The target was nicotine blue oxidoreductase (nboR) from Paenarthrobacter nicotinovorans, and the binder was a nanobody.

Target sequence: MGDTDLPCVTGVLLAAGAGKRLGRGPKALLPYRGRTLVEDAAETMLVGGCHEVVIVLGANAQAVCARANLEPYRIVVNHDWSSGMGSSYLAGDAAAHTKNHILVALVDQPGLSVTTVGRLLVSHRPGRISSAAYSSLDSPRVLRRGHPMVIDAGLRPAVASTVSGDAGARVFLRQKPWLVDLIDCSDESTGEDVDTVEQMYRLL

Starting nanobody sequence: EVQLLESGGGEVQPGGSLRLSCAASGFTFSSYAISWYRQAPGKQREWVSDISSGGSTHYAESVKGRFTISRDNAKNTLYLQMSSLRAEDTAVYYCAREDDYKEWFTDYFDIWGQGTLVTVKP

The two are predicted to dock like this:
């Protein structure tokens, strides 16, 4: 915790996908750093400074709850998961207290660190979105918006209003880029990964 | 081979119209969200519009009301109808395929076209 009162932040971990395209069962249960992806990500968010973590589950909620230790976290089951990730975002957003900012992460994006979470929370400015950003090998001076990101409590209704199906929050981010602060987290990334096999490659 | 090929650029007077096309090949076009980007000389590439696999459309504020994105999945073709063109619309226009994986908060594009030049004469 920093030198002043940090904002109250609900971590929102999106973990509702079925994993059908990979054929490996639910992505939330894939092994990572000696636990499951969902356990690793949720613990990282909590230790990094989120006041609570909401995990949004979907297609495989019962299996995930049976096989992962999620007792420290709040579980929301999104029964509309098949309509796209937008419905999971809305379910997680709705579960967070309206006065809290949300820190949104995806379970299938490994490499989240406590330092990245803490940096976003400390750097966050009112009325804005604070996005972890990463440079690529091809353009080391160019930061690209990535995960996780903090959405200010005041912006949550506007972001939610742009969410539909597979369009997600990226519509808001594309339409209002001046509201986004890019927070350089390139020092915390373990790799400039080849994106064509990112889910399986990153776990090996 | 996965390819995107833009066409339809050219010179036009202010207030004029152009229709850009992006022909896709080598992948299941209907399964992907596709975007238009543009890059003016000396500037960074900027987002113009996108259309989801389900047909939802979105626009940058600077082009809303003037540009219309559409797709024809039977012809594997993306379109951008541009009207009321202004000098600031002068740029190379690119289409880009969003990754099959839904990177909900990032602009991740694995395939780009070569671009087509639009010049709006002063």
């Amino acid at each position: 915790m920093g030198d002043t009162d940090l904002p109250c932040v609900t971590g929102v971990l999106l973990a509702a996908g079925a994993g059908k395209r990979l054929g490996r069962g639910p992505k939330a249960l894939l092994p990572y750093r000696g636990r499951t992806l969902v356990e690793d990500a949720a613990e990282t968010m909590l230790v990094g400074g989120c006041h609570e973590v909401v995990i949004v589950l979907g297609a495989n909620a019962q299996a995930v709850c049976a096989r992962a230790n999620l007792e420290p976290y709040r579980i929301v089951v999104n029964h509309d998961w098949s309509s796209g990730m937008g419905s999971s975002y809305l379910a997680g957003d709705a579960a967070a207290h309206t006065k809290n900012h949300i820190l949104v992460a995806l379970v299938d994006q490994p490499g989240l660190s406590v330092t990245t979470v803490g940096r976003l929370l400390v750097s966050h400015r009112p009325g804005r979105i604070s996005s972890a950003a990463y440079s690529s090998l091809d353009s080391p001076r160019v930061l690209r918006r990535g995960h996780p990101m903090v959405i200010d409590a005041g912006l949550r209704p506007a972001v939610a209003s742009t969410v539909s199906g597979d369009a997600g929050a990226r519509v808001f981010l594309r339409q209002k880029p001046w509201l986004v602060d890019l927070i350089d987290c390139s020092d915390e990334s373990t790799g400039e990964d080849v994106d064509t096999v990112e889910q399986m490659y990153r776990l090996l | 081979e996965v390819q995107l090929l833009e066409s339809g650029g050219g010179e036009v007077q202010p207030g004029g119209s152009l229709r850009l096309s992006c022909a896709a090949s080598g992948f299941t076009f209907s399964s992907y969200a596709i975007s238009w980007y543009r890059q003016a000389p000396g500037k960074q590439r900027e987002w113009v519009s996108d259309i989801s696999s389900g047909g939802s459309t979105h626009y940058a504020e600077s082009v809303k009301g003037r540009f219309t994105i559409s797709r024809d999945n039977a012809k594997n073709t993306l379109y951008l109808q541009m009207s009321s063109l202004r000098a600031e619309d002068t740029a190379v226009y690119y289409c880009a395929r969003e990754d099959d994986y839904k990177e909900w908060f990032t602009d991740y594009f694995d395939i780009w076209g070569q671009g087509t030049l639009v010049t709006v004469k002063p």

The site on the target combined a largely hydrophobic patch around Met85, Tyr89, Val104 and Met149 with several basic residues, including Arg145, Arg170 and Arg174, and a loop bearing Asp166. The nanobody met it with its CDR2 and CDR3 loops and part of its framework. Residues are numbered sequentially along each chain. All structures and effects described here were predicted by a structural model and, though plausible, have not been verified by experiment. Each variant was made from, and compared with, the best nanobody so far, termed the template.

The first variant combined Asp50Gln in CDR2 with Tyr101Phe in CDR3. Asp50 had formed a salt bridge with target Arg174, and Tyr101 had rested against target Asp108. The pair was predicted to diminish binding, and no reliable pose emerged. Losing the charge opposite Arg174 was a plausible cause, although the missing tyrosine hydroxyl may also have mattered.

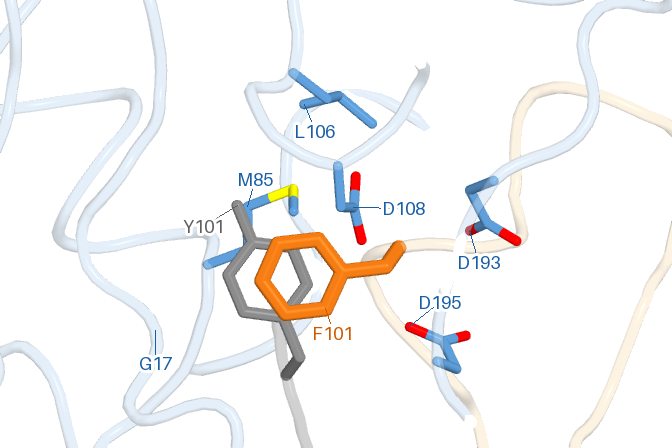
Tyr101Phe is shown near target Met85, Leu106 and Asp108, with the old side chain gray, the new one orange and target residues blue. These views use one predicted model apiece and draw its polar contacts as dashes; the text counts only contacts that most of the models share.

The next variant lengthened two acidic side chains through Asp50Glu and Asp100Glu. Asp50 had paired with target Arg174, whereas Asp100 in CDR3 had no stable partner. These mutations were predicted to boost binding, and both entered the template. Glu50 bridged target Arg170 as well as Arg174, while Glu100 still made no steady contact and binder Ser53 lost its hydrogen bond to target Asp166. The longer reach of Glu50 offered a likely explanation, though neither mutation was tested alone.

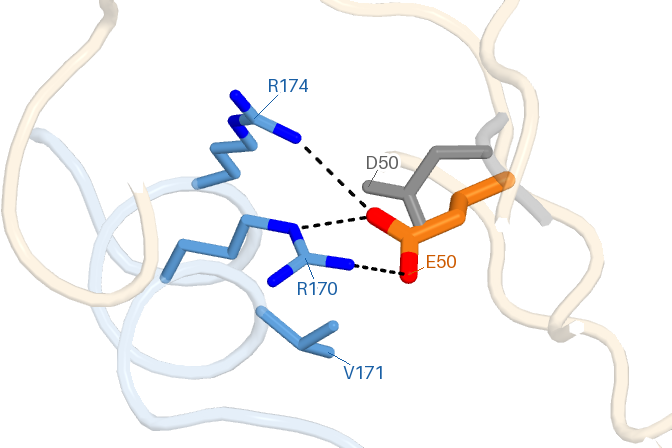
Asp50Glu is shown with target Arg170, Val171 and Arg174.

Glu103Trp replaced a CDR3 residue that had lain against target Arg170 and formed a salt bridge with it. The mutation was predicted to be harmless but brought no gain, and the template was kept. In a shifted pose, Trp103 contacted target Asp166 and hydrogen-bonded to Arg170 through its backbone. New contacts with target Val142 and Leu204 may have offset the hydrogen bonds lost from CDR2.

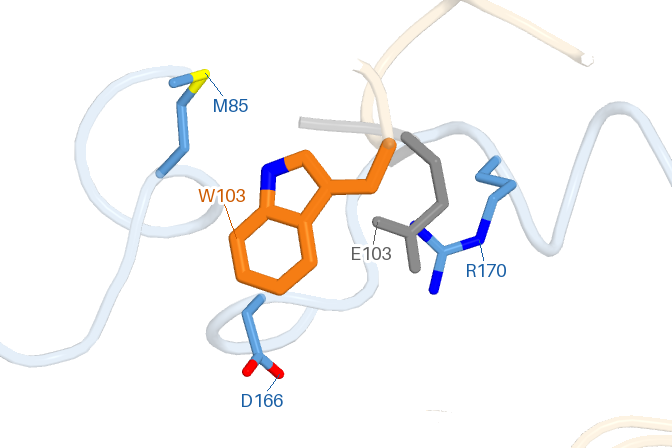
Glu103Trp is shown with target Met85, Asp166 and Arg170.

Tyr101Thr and Phe105Thr removed two aromatic rings from CDR3. Tyr101 had only grazed target Met85, but Phe105 had packed against target Tyr89, Val104, His147, Met149 and Ala169. Predicted binding was about the same, and neither mutation was retained. The nanobody shifted, with Thr101 hydrogen-bonding to target Arg21 and Thr105 making only light contacts. New polar interactions may have compensated for the lost packing.

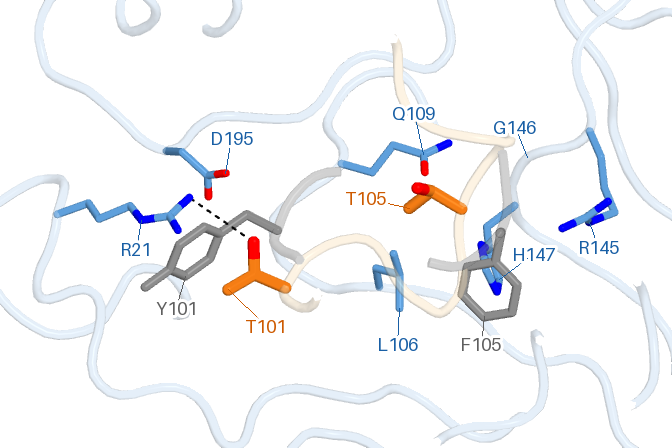
Tyr101Thr and Phe105Thr are shown with target Arg21, Leu106, Arg145 and His147.

In CDR2, His58Asn altered a residue that had leaned on target Val171. This variant was expected to be a weaker binder and was set aside. Asn58 still touched Val171, so the contacts did not readily explain the result, although a small amide might cover that surface less well than a ring.

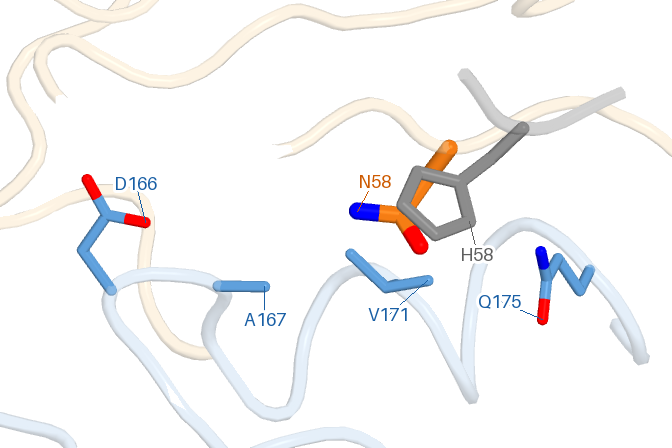
His58Asn is shown with target Ala167, Val171 and Gln175.

His58Tyr was then combined with Gly54His, also in CDR2. His58 had contacted target Val171, while Gly54 had made no lasting contact. The combination was computed to be slightly favorable and became the template. Tyr58 packed against target Ala167 and Val171 and hydrogen-bonded to the target backbone at Gly165 and Ala167, whereas His54 merely brushed target Asp166. The tyrosine seemed the likelier contributor, since it offered both a broad ring and a hydroxyl.

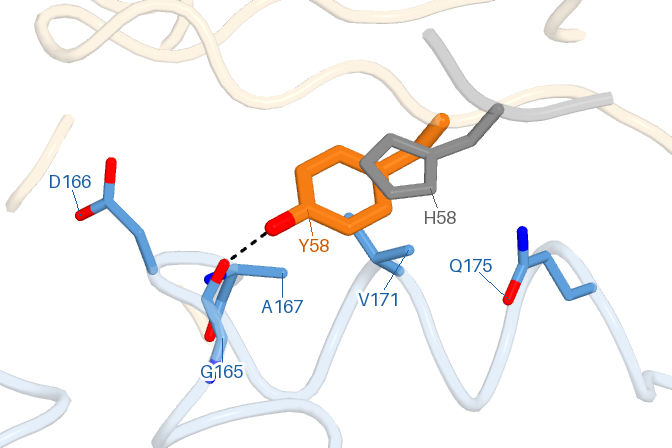
His58Tyr is shown with target Gly165, Ala167 and Val171.

His54Gly and Tyr58Asp changed the same two positions, replacing the histidine beside target Asp166 and the tyrosine that had engaged target Gly165, Ala167 and Val171. They were predicted to diminish binding greatly, and the complex could not be modelled with confidence. Because the previous template had fared nearly as well as this one with Gly54, Asp58 was the probable cause. A short carboxylate would be poorly suited to a valine side chain and backbone carbonyls.

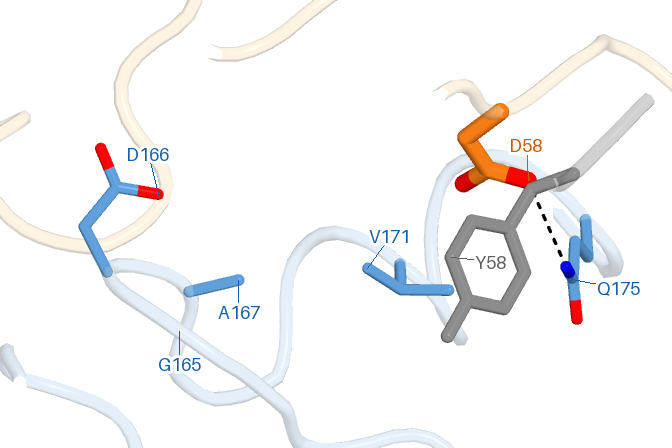
Tyr58Asp is shown with target Gly165, Asp166, Ala167 and Val171.

Phe109Asp introduced an acid late in CDR3, where the phenylalanine had made glancing contact with target Arg174. Its computed effect was neutral, and it was not carried forward. Asp109 formed a salt bridge with target Arg144, but binder Tyr58 and Trp104 each lost some packing. These changes may have cancelled, or the new ion pair may have done little more than repay the cost of shedding water.

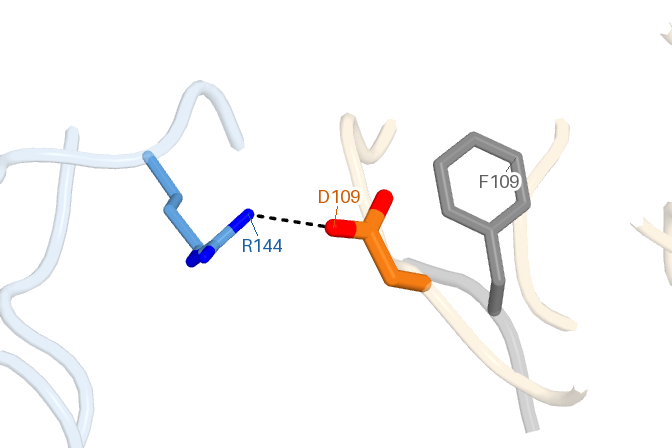
Phe109Asp is shown with target Arg144.

Ser52Glu replaced a CDR2 serine that had hydrogen-bonded to target Asp166. The variant was expected to be a much weaker binder and was dropped. No dependable pose was obtained, but a longer, negatively charged side chain would probably both crowd and repel Asp166.

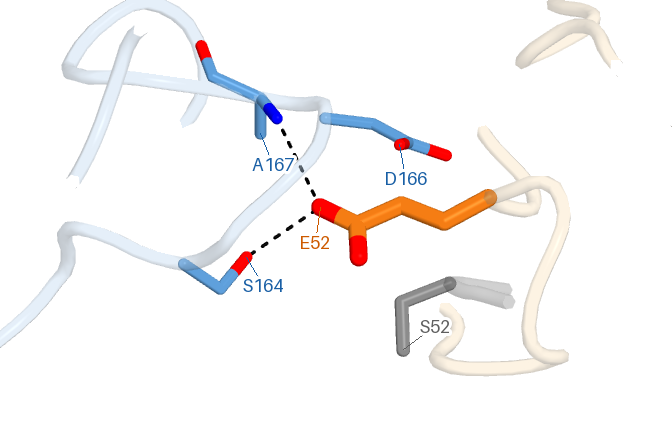
Ser52Glu is shown with target Ser164, Asp166 and Ala167.

Tyr58Ser kept a hydroxyl but removed the ring from the residue that had covered target Ala167 and Val171 and bonded to the nearby backbone. The mutation was predicted to be harmful, so Tyr58 stayed. The pose moved, and Ser58 retained only the Val171 contact. Serine was presumably too short to span the same surface, which agreed with the asparagine and aspartate variants in suggesting a preference for an aromatic ring.

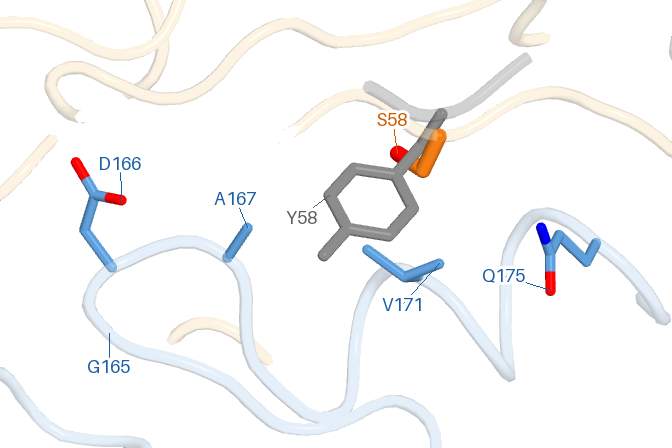
Tyr58Ser is shown with target Gly165, Ala167 and Val171.

Glu103Gly removed the side chain of a CDR3 residue that, in this template, had held target Arg170 through a hydrogen bond between the two backbones. It was predicted to boost binding greatly and was adopted into the template. Gly103 still bonded to Arg170, and its neighbors gained interactions. Binder Glu100 formed a salt bridge with Arg170, binder Tyr101 hydrogen-bonded to target Asp108, and binder Trp104 added a backbone bond to target Ala169. Since tryptophan had earlier removed the same charge without benefit, the conformational freedom of glycine probably let the loop settle more closely.

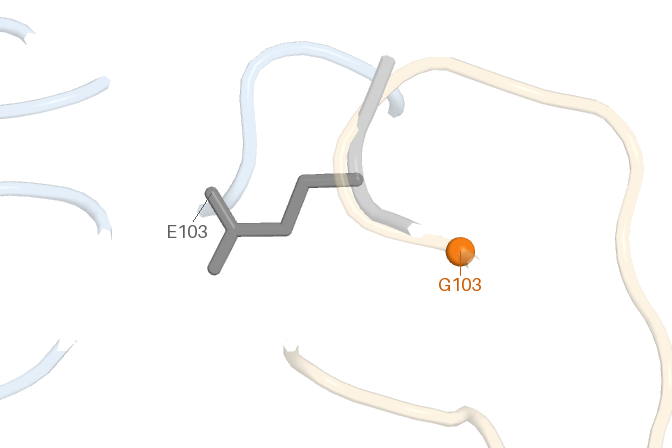
Glu103Gly is shown with no target residue near enough to be drawn.

Glu50Gln and Ser52Met were introduced together in CDR2. Glu50 had bridged target Arg170 and Arg174, and Ser52 had bonded to target Asp166. The pair was computed to be strongly unfavorable and was not kept. Gln50 made only a hydrogen bond to Arg174, Met52 scarcely reached Asp166, and binder Glu100 and Gly103 lost their links to Arg170. Either mutation could have been responsible, although both variants containing Gln50 had now fared poorly.

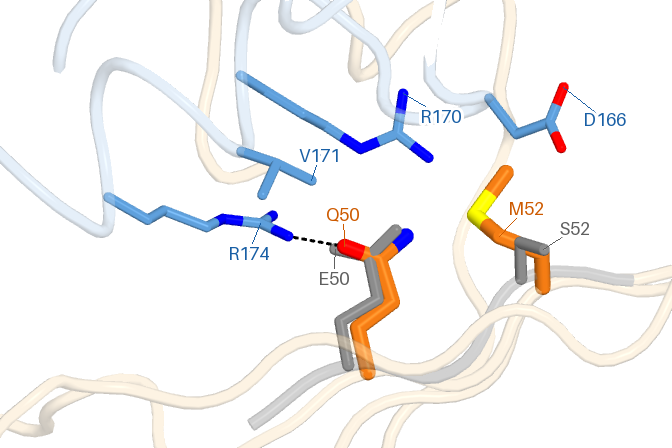
Glu50Gln and Ser52Met are shown with target Asp166, Arg170 and Arg174.

Trp104Ile was paired with Asp107Glu in CDR3. Trp104 had nestled among target Met85, Gly86, Tyr89, Val163, Gly168 and Ala169, while Asp107 had held target Arg144 and Arg145 through hydrogen bonds, with a salt bridge to the latter. Predicted binding fell sharply, and the template stood. In an altered pose, Ile104 kept its backbone bonds and found other hydrophobic partners but no longer reached Gly86 or Val163. Glu107 bridged target Arg145 and Arg174 without the former hydrogen bonds. A poorer fit at either position may have outweighed the conserved chemistry.

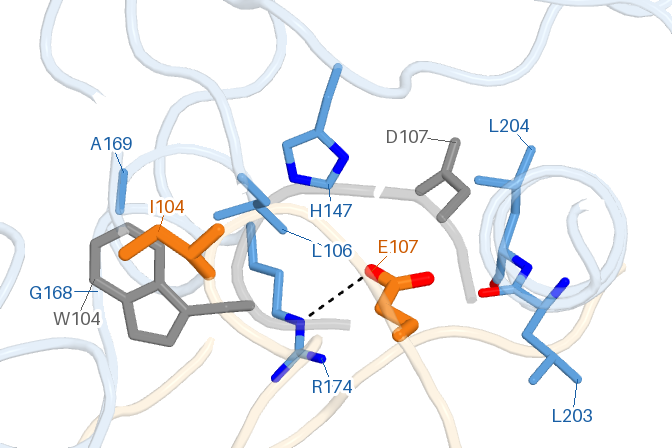
Trp104Ile and Asp107Glu are shown with target Leu106, His147, Ala169, Arg174 and Leu204.

Trp104Gln, made alone, put a polar amide in place of the indole that had lain against target Met85, Tyr89 and Val163. It was predicted to be very harmful and was rejected. Gln104 kept only a backbone bond to target Arg170, and as the pose shifted, binder Ser52 and Tyr58 lost their hydrogen bonds. The large ring therefore appeared to fill the hydrophobic patch and help position the rest of the nanobody.

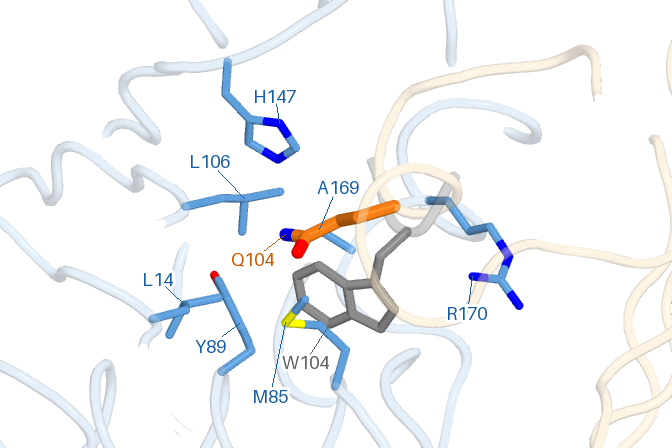
Trp104Gln is shown with target Met85, Tyr89, Ala169 and Arg170.

The best design overall carried Asp50Glu, Gly54His, His58Tyr, Asp100Glu and Glu103Gly. It was expected to be a much stronger binder than the starting nanobody, and its interface was modelled with moderate confidence.

Final nanobody sequence: EVQLLESGGGEVQPGGSLRLSCAASGFTFSSYAISWYRQAPGKQREWVSEISSHGSTYYAESVKGRFTISRDNAKNTLYLQMSSLRAEDTAVYYCAREDEYKGWFTDYFDIWGQGTLVTVKP

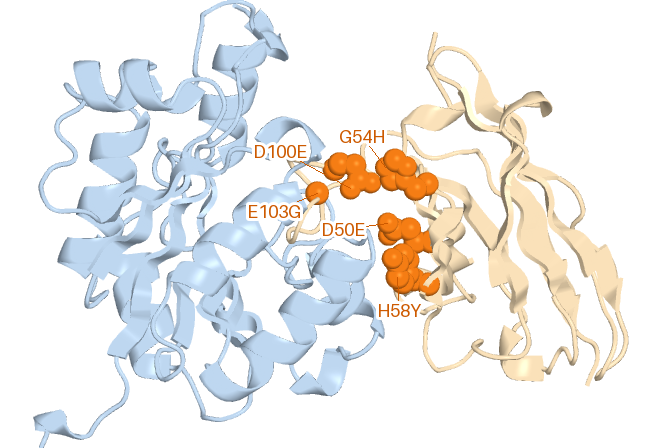
The final complex is shown with the target pale blue, the binder pale orange and the side chains that differ from the start as orange spheres.

Taken together, the predictions favored a binder with tryptophan at position 104 against the target's hydrophobic patch, preceded by a flexible glycine at 103. They favored acids facing target Arg170 and Arg174, notably glutamate at 50, accompanied in the model by binder Glu98 and Glu100. In CDR2, a small hydrogen-bonding serine at 52 suited target Asp166, and an aromatic residue at 58, probably best as tyrosine, suited the surface around target Val171. Aspartate at 107 appeared to secure target Arg145, although it was never varied alone. Binder Phe109 was replaceable, as were Tyr101 and Phe105 when both became threonine. The predictions argued against smaller or polar residues at 104, short side chains at 58, long or acidic ones at 52 and, less certainly, loss of the charge at 50.